# Design review: a minibinder for a thiamine-binding protein domain

The target is Thiamine-binding protein domain-containing protein.

Target sequence: MAIMEISVIPLGTGSTSLGRYVADIEKYLSEKNIPHKLTDMGTIIEGDVEELLKIAREVHEIPFKAGAKRVYTAIKIDDRRDKEVHLGDKVEHVKKHLNEAFT

Starting binder sequence: QIDEAVDRFFALALEASREVARLAPGDLEVRVELELDTDGDRDRLDAAILVRTASLELVVLVGDDGDRFTATKTRRRLPHQ

Predicted starting complex, target first:
Amino acid sequence: MAIMEISVIPLGTGSTSLGRYVADIEKYLSEKNIPHKLTDMGTIIEGDVEELLKIAREVHEIPFKAGAKRVYTAIKIDDRRDKEVHLGDKVEHVKKHLNEAFT
Amino acid sequence: QIDEAVDRFFALALEASREVARLAPGDLEVRVELELDTDGDRDRLDAAILVRTASLELVVLVGDDGDRFTATKTRRRLPHQ
């Protein structure tokens, strides 16, 4: 389980404010039902490293679709071993499936 | 062309992340910086990947020469030969 912070920074003098690109990215994440948190420095997303890199690839293109010509994208992923994801709910779900399989 | 280079760059970041994690288990940090400039006669891409754990650091730099890119350095020892 990892946490990614991704920042997308248009360079040069676009007439479009940074807020538009952030809003487009937030809309993309919401439409894909990707849990995320918007911060002043970027967007925080949780997932596996592979999932996060796939999301980052999609997100990096969004400003260009909105007309940006020059973009700097910075990504930081921290993958912690001691981060046990909310397993209580998942354990109960697995127990239910096992019981149904034996019925 | 430039889309293919971006695709390969992210694939490389994933491969580097997997390989470092396999060689040096533990907490993993991945940093990716990508600058893409399409505002000229030709597209330019400059990028860097850093993947590290407590015992291993891999740095990959990608330049904008259009043909190929790579410079890889392993810092910190692997028990290596």

Every structure and outcome described here is a model's prediction, not an experimental result.

## Variant 1: Position 28

The binder takes phenylalanine in place of Leu28, a strand residue whose backbone hydrogen-bonds to that of target Asp79. Predicted binding drops sharply, so the starting design remains the incumbent. No reliable complex emerges; the ring may be too bulky for this end of the paired strands.

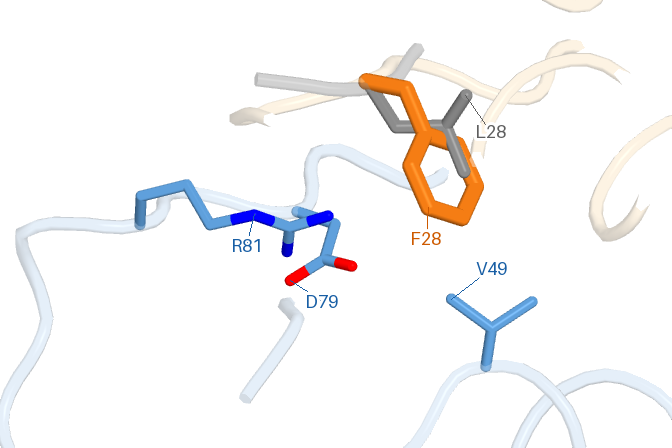
Phenylalanine (orange) in place of binder Leu28 (gray), overlaid on the earlier pose, with target Val49, Asp79 and Arg81 in blue. These views use one predicted model apiece and draw its polar contacts as dashes; some don't hold up in repeat predictions, and the text doesn't count them.

## Variant 2: Positions 27, 28 and 34

This variant puts serine in place of Asp27 and lysine in place of both Leu28 and Leu34. Binder Asp27, in a loop, rests against target Arg80. The leucines pair through their backbones with target Asp79 and Thr73, and Leu34 also contacts target His60.

The model says these swaps greatly weaken the interface, and it cannot place the binder with confidence. Burying a lysine's charge could be responsible, but the three effects cannot be separated.

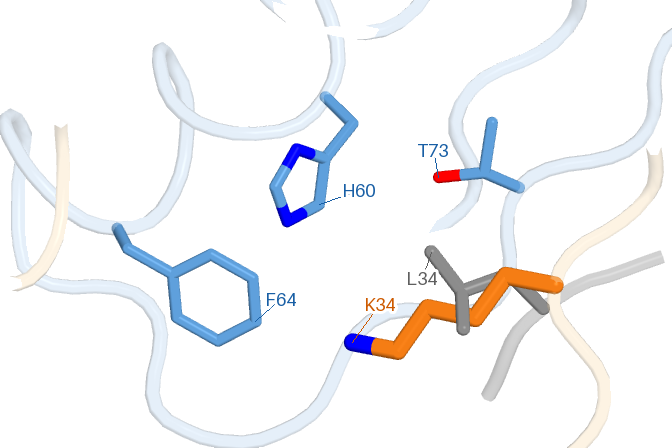
Lysine in place of binder Leu34, overlaid on the earlier pose beside target His60, Phe64 and Thr73.

## Variant 3: Position 36

The swap is serine in place of Leu36, which lies against target Phe64 and pairs with the backbone of target Val71. With serine present, the binder's hold is expected to tighten greatly, and this variant becomes the incumbent.

Ser36 keeps both contacts and adds a hydrogen bond to target His60, suggesting that a small polar group suits this spot better than a larger hydrocarbon. The gain comes although binder Val6 loses touch with target His60 and binder Glu33 loses its hydrogen bond to target Tyr72.

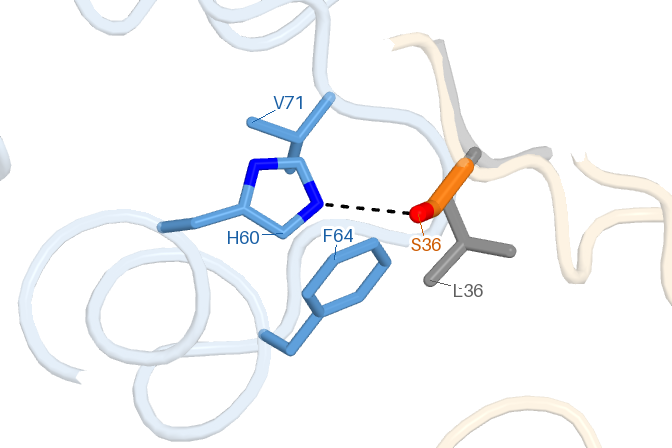
Serine in place of binder Leu36, with target His60, Phe64 and Val71.

## Variant 4: Positions 30, 32 and 35

The binder's strand takes isoleucine in place of Val30, leucine in place of Val32 and aspartate in place of Glu35. The valines meet target Ile77 and Ile75, respectively, through both packing and backbone bonds, while Glu35 forms a salt bridge with target Arg70.

Predicted binding rises, and all three swaps join Ser36 in the new incumbent. The old contacts persist, and Ile30 also reaches target Val49. Fuller hydrophobic packing is a plausible cause, though no single swap can be credited.

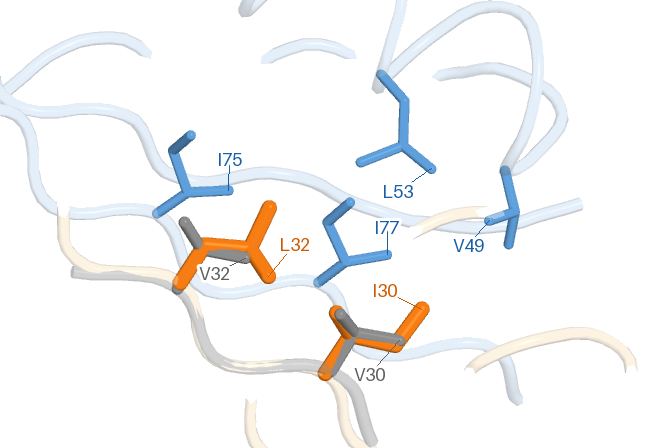
Isoleucine and leucine in place of binder Val30 and Val32, with target Val49, Leu53, Ile75 and Ile77.

## Variant 5: Positions 23, 32 and 36

Here the binder has glutamate in place of Leu23 and alanine in place of both Leu32 and Ser36. Leu23, on the helix, has no lasting target contact. Leu32 lies against target Ile75, and Ser36 engages target His60, Phe64 and Val71.

The model says the combination weakens the interface, so the incumbent stands. Both alanines retain the packing partners and backbone bonds, but the hydrogen bond to target His60 disappears. That loss may explain the decline, as may the reduced bulk at position 32.

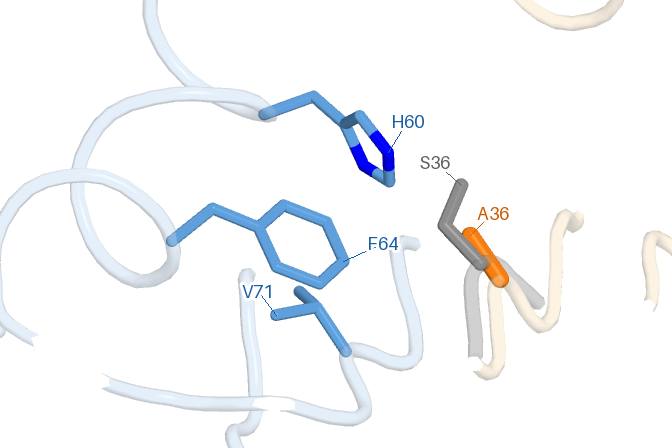
Alanine in place of binder Ser36, with target His60, Phe64 and Val71.

## Variant 6: Position 13

The binder's helix takes glycine in place of Ala13, whose methyl group sits against target Leu53. The hold is predicted to stay about the same, and the incumbent is kept. Gly13 only grazes that leucine, but binder Leu32 now contacts it, perhaps compensating.

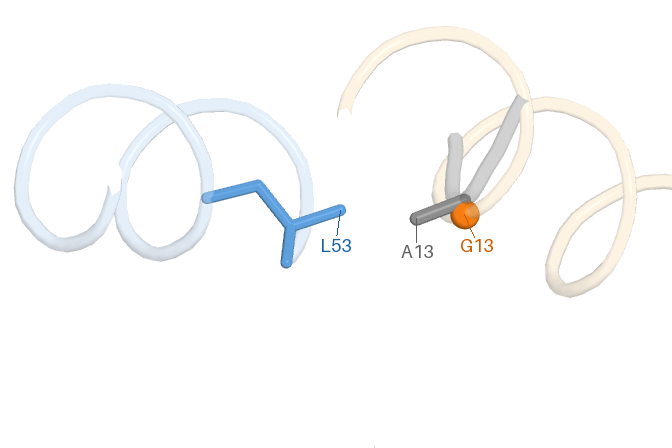
Glycine in place of binder Ala13, with target Leu53.

## Variant 7: Position 34

This variant has glutamate in place of Leu34, which contacts target His60 and pairs with the backbone of target Thr73. Modelled binding drops steeply, and the swap is set aside. No dependable pose remains. Together with the lysine in variant 2, this suggests a sheltered position where either charge is costly to remove from water.

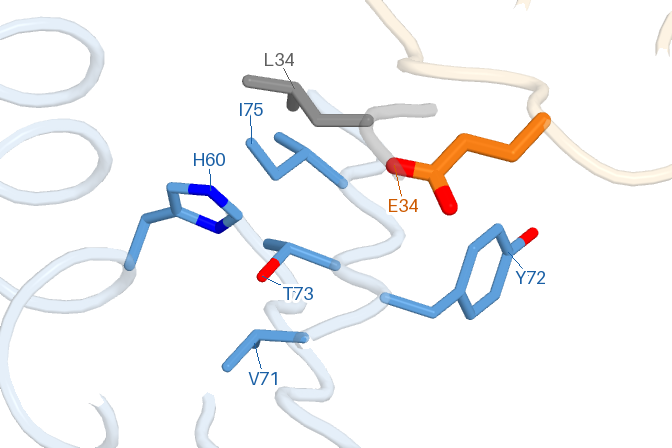
Glutamate in place of binder Leu34, overlaid on the earlier pose near target His60, Thr73 and Ile75.

## Variant 8: Position 28

The swap is alanine in place of Leu28, the backbone partner of target Asp79. The model says this leaves the interface intact, and the incumbent is unchanged. Ala28 makes the same backbone bond. Leucine's bulk therefore seems dispensable, which fits crowding as the trouble with phenylalanine.

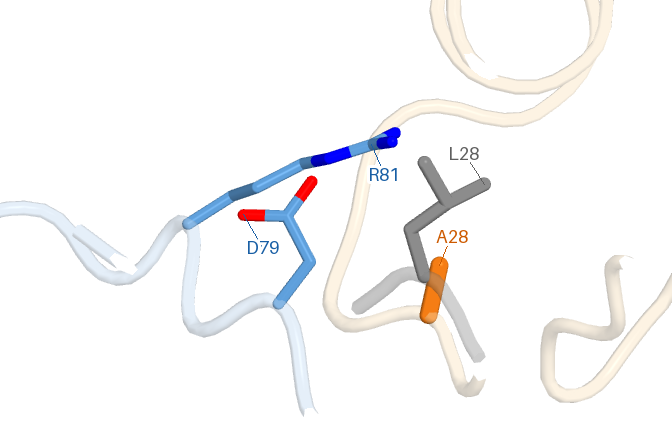
Alanine in place of binder Leu28, with target Asp79 and Arg81.

## Variant 9: Position 33

The strand takes lysine in place of Glu33, which in the incumbent both touches and hydrogen-bonds to target Tyr72. With lysine present, the binder's grip is expected to hold steady, and the incumbent stays. Lys33 loses the hydrogen bond but still lies against the ring, so charge appears to matter little here.

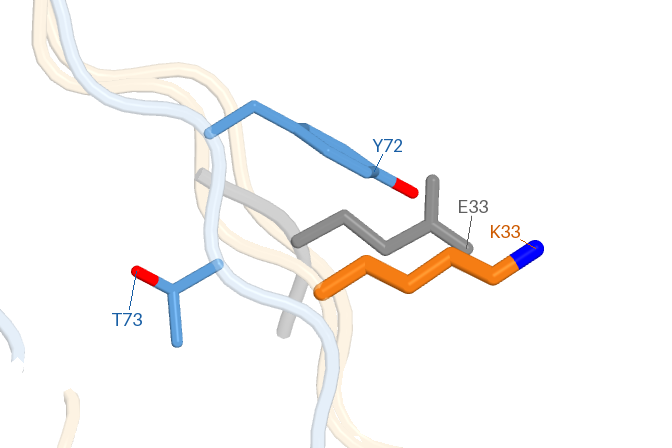
Lysine in place of binder Glu33, with target Tyr72 and Thr73.

## Variant 10: Positions 31, 32 and 33

This variant puts threonine in place of Arg31 and isoleucine in place of both Leu32 and Glu33. Arg31 lies against the target's similarly charged Lys76, and the other two contact target Ile75 and Tyr72.

Predicted binding stays level, and no swap is retained. Thr31 removes the charge pairing but only brushes the target, while Ile32 keeps leucine's contacts. Ile33 trades the hydrogen bond for added packing against target Ala74, and binder Asp35 now touches target Tyr72. Small gains and losses may cancel.

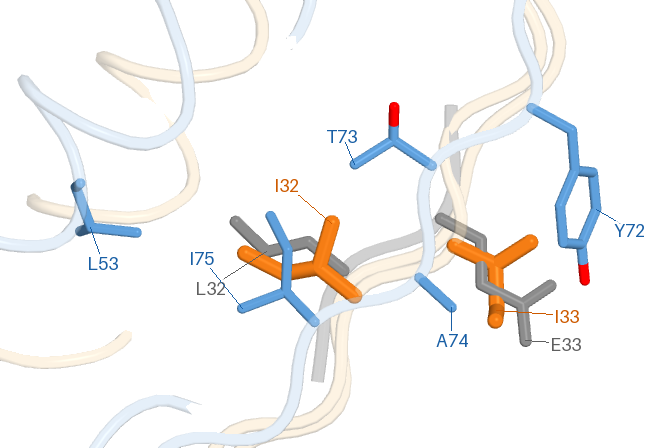
Isoleucine in place of binder Leu32 and Glu33, with target Leu53, Tyr72, Ala74 and Ile75.

## Variant 11: Positions 7, 10 and 33

The binder takes glutamine in place of both Asp7 and Phe10, and tyrosine in place of Glu33. On the helix, Asp7 forms a salt bridge with target Arg57, and Phe10 nestles among target Leu53, Ala56, Arg57 and Ile75. Glu33 contacts target Tyr72.

The model says the interface weakens severely, leaving the incumbent in place. There is no trustworthy pose to inspect. Position 33 has tolerated other swaps, so suspicion falls on losing the hydrophobic ring, the salt bridge or both.

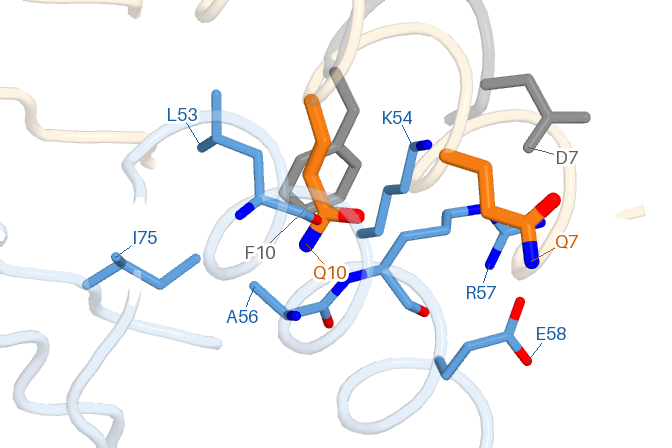
Glutamine in place of binder Asp7 and Phe10, overlaid on the earlier pose near target Leu53, Ala56, Arg57 and Ile75.

## Variant 12: Positions 13, 29 and 30

The swaps are arginine in place of Ala13, serine in place of Glu29 and methionine in place of Ile30. Ala13 meets target Leu53, Glu29 skims target Lys76 through Asp78, and Ile30 fits against target Val49 and Ile77.

With these present, the hold is predicted to loosen greatly, and the incumbent remains. The binder's placement becomes uncertain. A long, charged arginine may fit badly where a methyl group met leucine, though this variant does not isolate it.

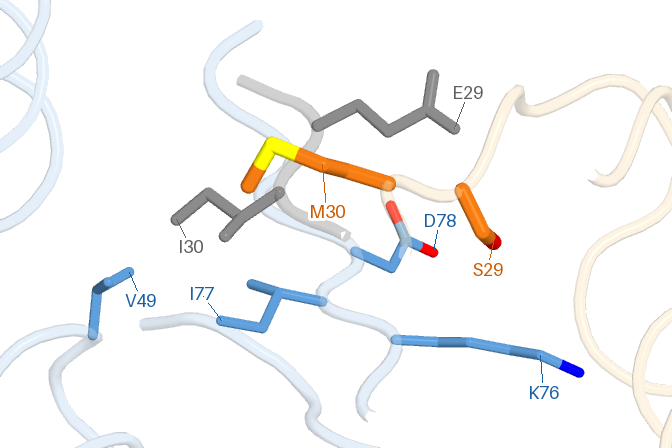
Methionine and serine in place of binder Ile30 and Glu29, with target Val49, Lys76, Ile77 and Asp78.

## Variant 13: Positions 29, 30 and 37

This variant carries arginine in place of Glu29, methionine in place of Ile30 and alanine in place of Asp37. Glu29 makes only glancing contacts, Ile30 touches target Val49 and Ile77, and Asp37 forms a salt bridge with target Arg70.

Computed binding stays level, so the incumbent is kept. Arg29 remains peripheral, Met30 keeps target Ile77 but loses Val49, and Ala37 touches target Arg70 without the salt bridge. Methionine's tolerance here points further toward Arg13 as the problem in variant 12.

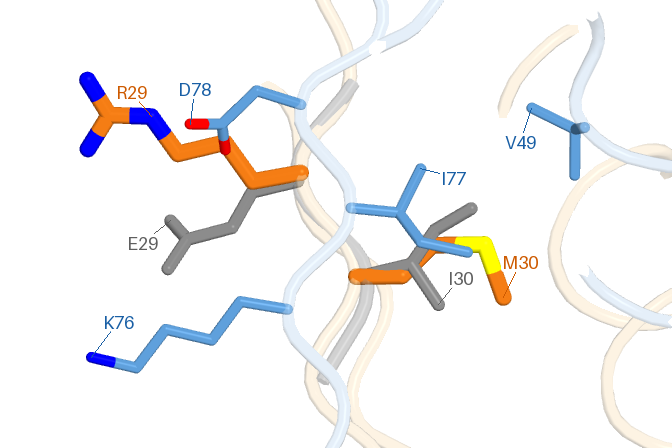
Methionine and arginine in place of binder Ile30 and Glu29, with target Val49, Lys76, Ile77 and Asp78.

## Variant 14: Positions 11, 31 and 35

The binder takes glutamate in place of Ala11, threonine in place of Arg31 and proline in place of Asp35. Ala11, on the helix, has no consistent target partner, Arg31 touches target Lys76, and Asp35 forms a salt bridge with target Arg70.

The model says these swaps weaken the interface, and none is carried forward. Glu11 makes no stable contact and Thr31 only faint ones, while binder Asp3 gains a backbone hydrogen bond to target Arg57. Pro35 gives up the salt bridge and leans on target Tyr72. Proline is the likeliest cause, since its ring can also distort a strand.

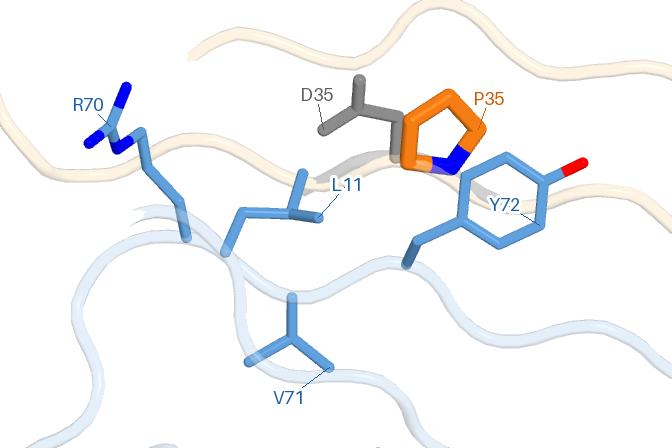
Proline in place of binder Asp35, with target Leu11, Arg70, Val71 and Tyr72.

## Variant 15: Positions 27, 32 and 36

The swaps are tryptophan in place of Asp27, asparagine in place of Leu32 and glutamine in place of Ser36. Asp27 touches target Arg80, Leu32 meets target Ile75, and Ser36 hydrogen-bonds to target His60.

With all three present, the hold is expected to loosen drastically, and the incumbent stands. No convincing complex forms. Asparagine brings a polar group to a hydrophobic patch, and either larger residue might crowd the target, so the cause is unresolved.

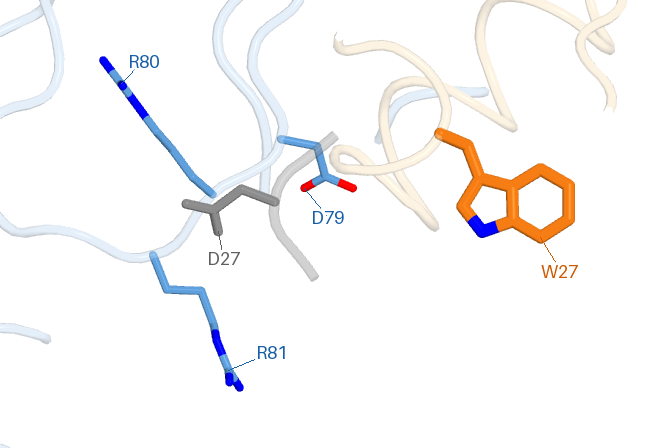
Tryptophan in place of binder Asp27, overlaid on the earlier pose beside target Asp79, Arg80 and Arg81.

## Variant 16: Position 32

The strand takes tyrosine in place of Leu32, which engages target Ile75 through backbone and side chain. Predicted binding drops, and the incumbent keeps leucine. Tyr32 preserves those contacts and reaches target Leu53, but binder Ala13 loses its contact there. The ring may be nudging the binder's helix away.

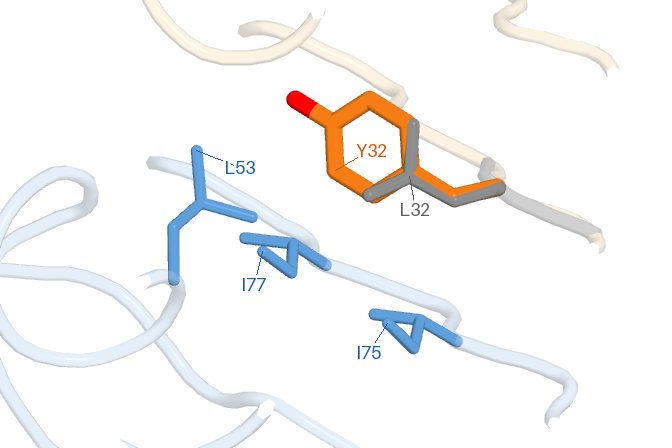
Tyrosine in place of binder Leu32, with the earlier binder overlaid on the new pose near target Leu53, Ile75 and Ile77.

## What the target wants

The best design is variant 4, predicted to bind far better than the start. It carries Ile30, Leu32, Asp35 and Ser36.

Final binder sequence: QIDEAVDRFFALALEASREVARLAPGDLEIRLELDSDTDGDRDRLDAAILVRTASLELVVLVGDDGDRFTATKTRRRLPHQ

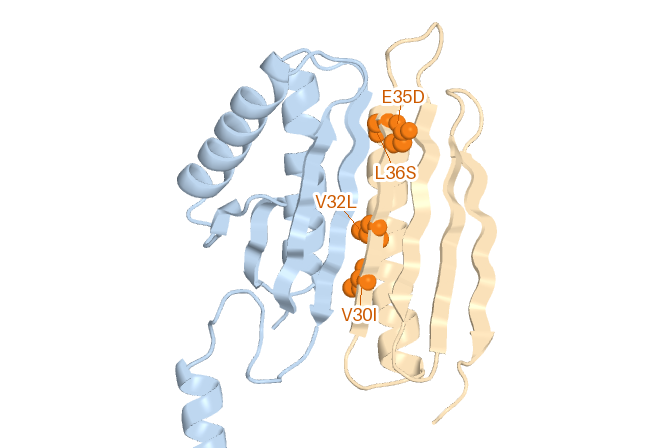
The final complex, with the target pale blue, the binder pale orange and side chains that differ from the start as orange spheres.

The predictions favor a binder strand whose backbone at positions 28, 30, 32, 34 and 36 pairs with target Asp79, Ile77, Ile75, Thr73 and Val71. They prefer medium-sized aliphatic side chains at 30, 32 and 34. The clearest single gain is serine at 36, within hydrogen-bonding reach of target His60.

On the binder's helix, the favored design sets Phe10 and a small residue at 13 against the hydrophobic patch around target Leu53. Binder Asp7, Arg18 and Asp35 complement target Arg57, Glu50 and Arg70, though no variant isolates these salt bridges. Binder positions 29, 31, 33 and 37 look more permissive.

The predictions argue against charge at binder position 34 and aromatic bulk at 28 or 32. On the weaker evidence of combined swaps, they also disfavor a polar residue at 10, arginine at 13 and proline at 35.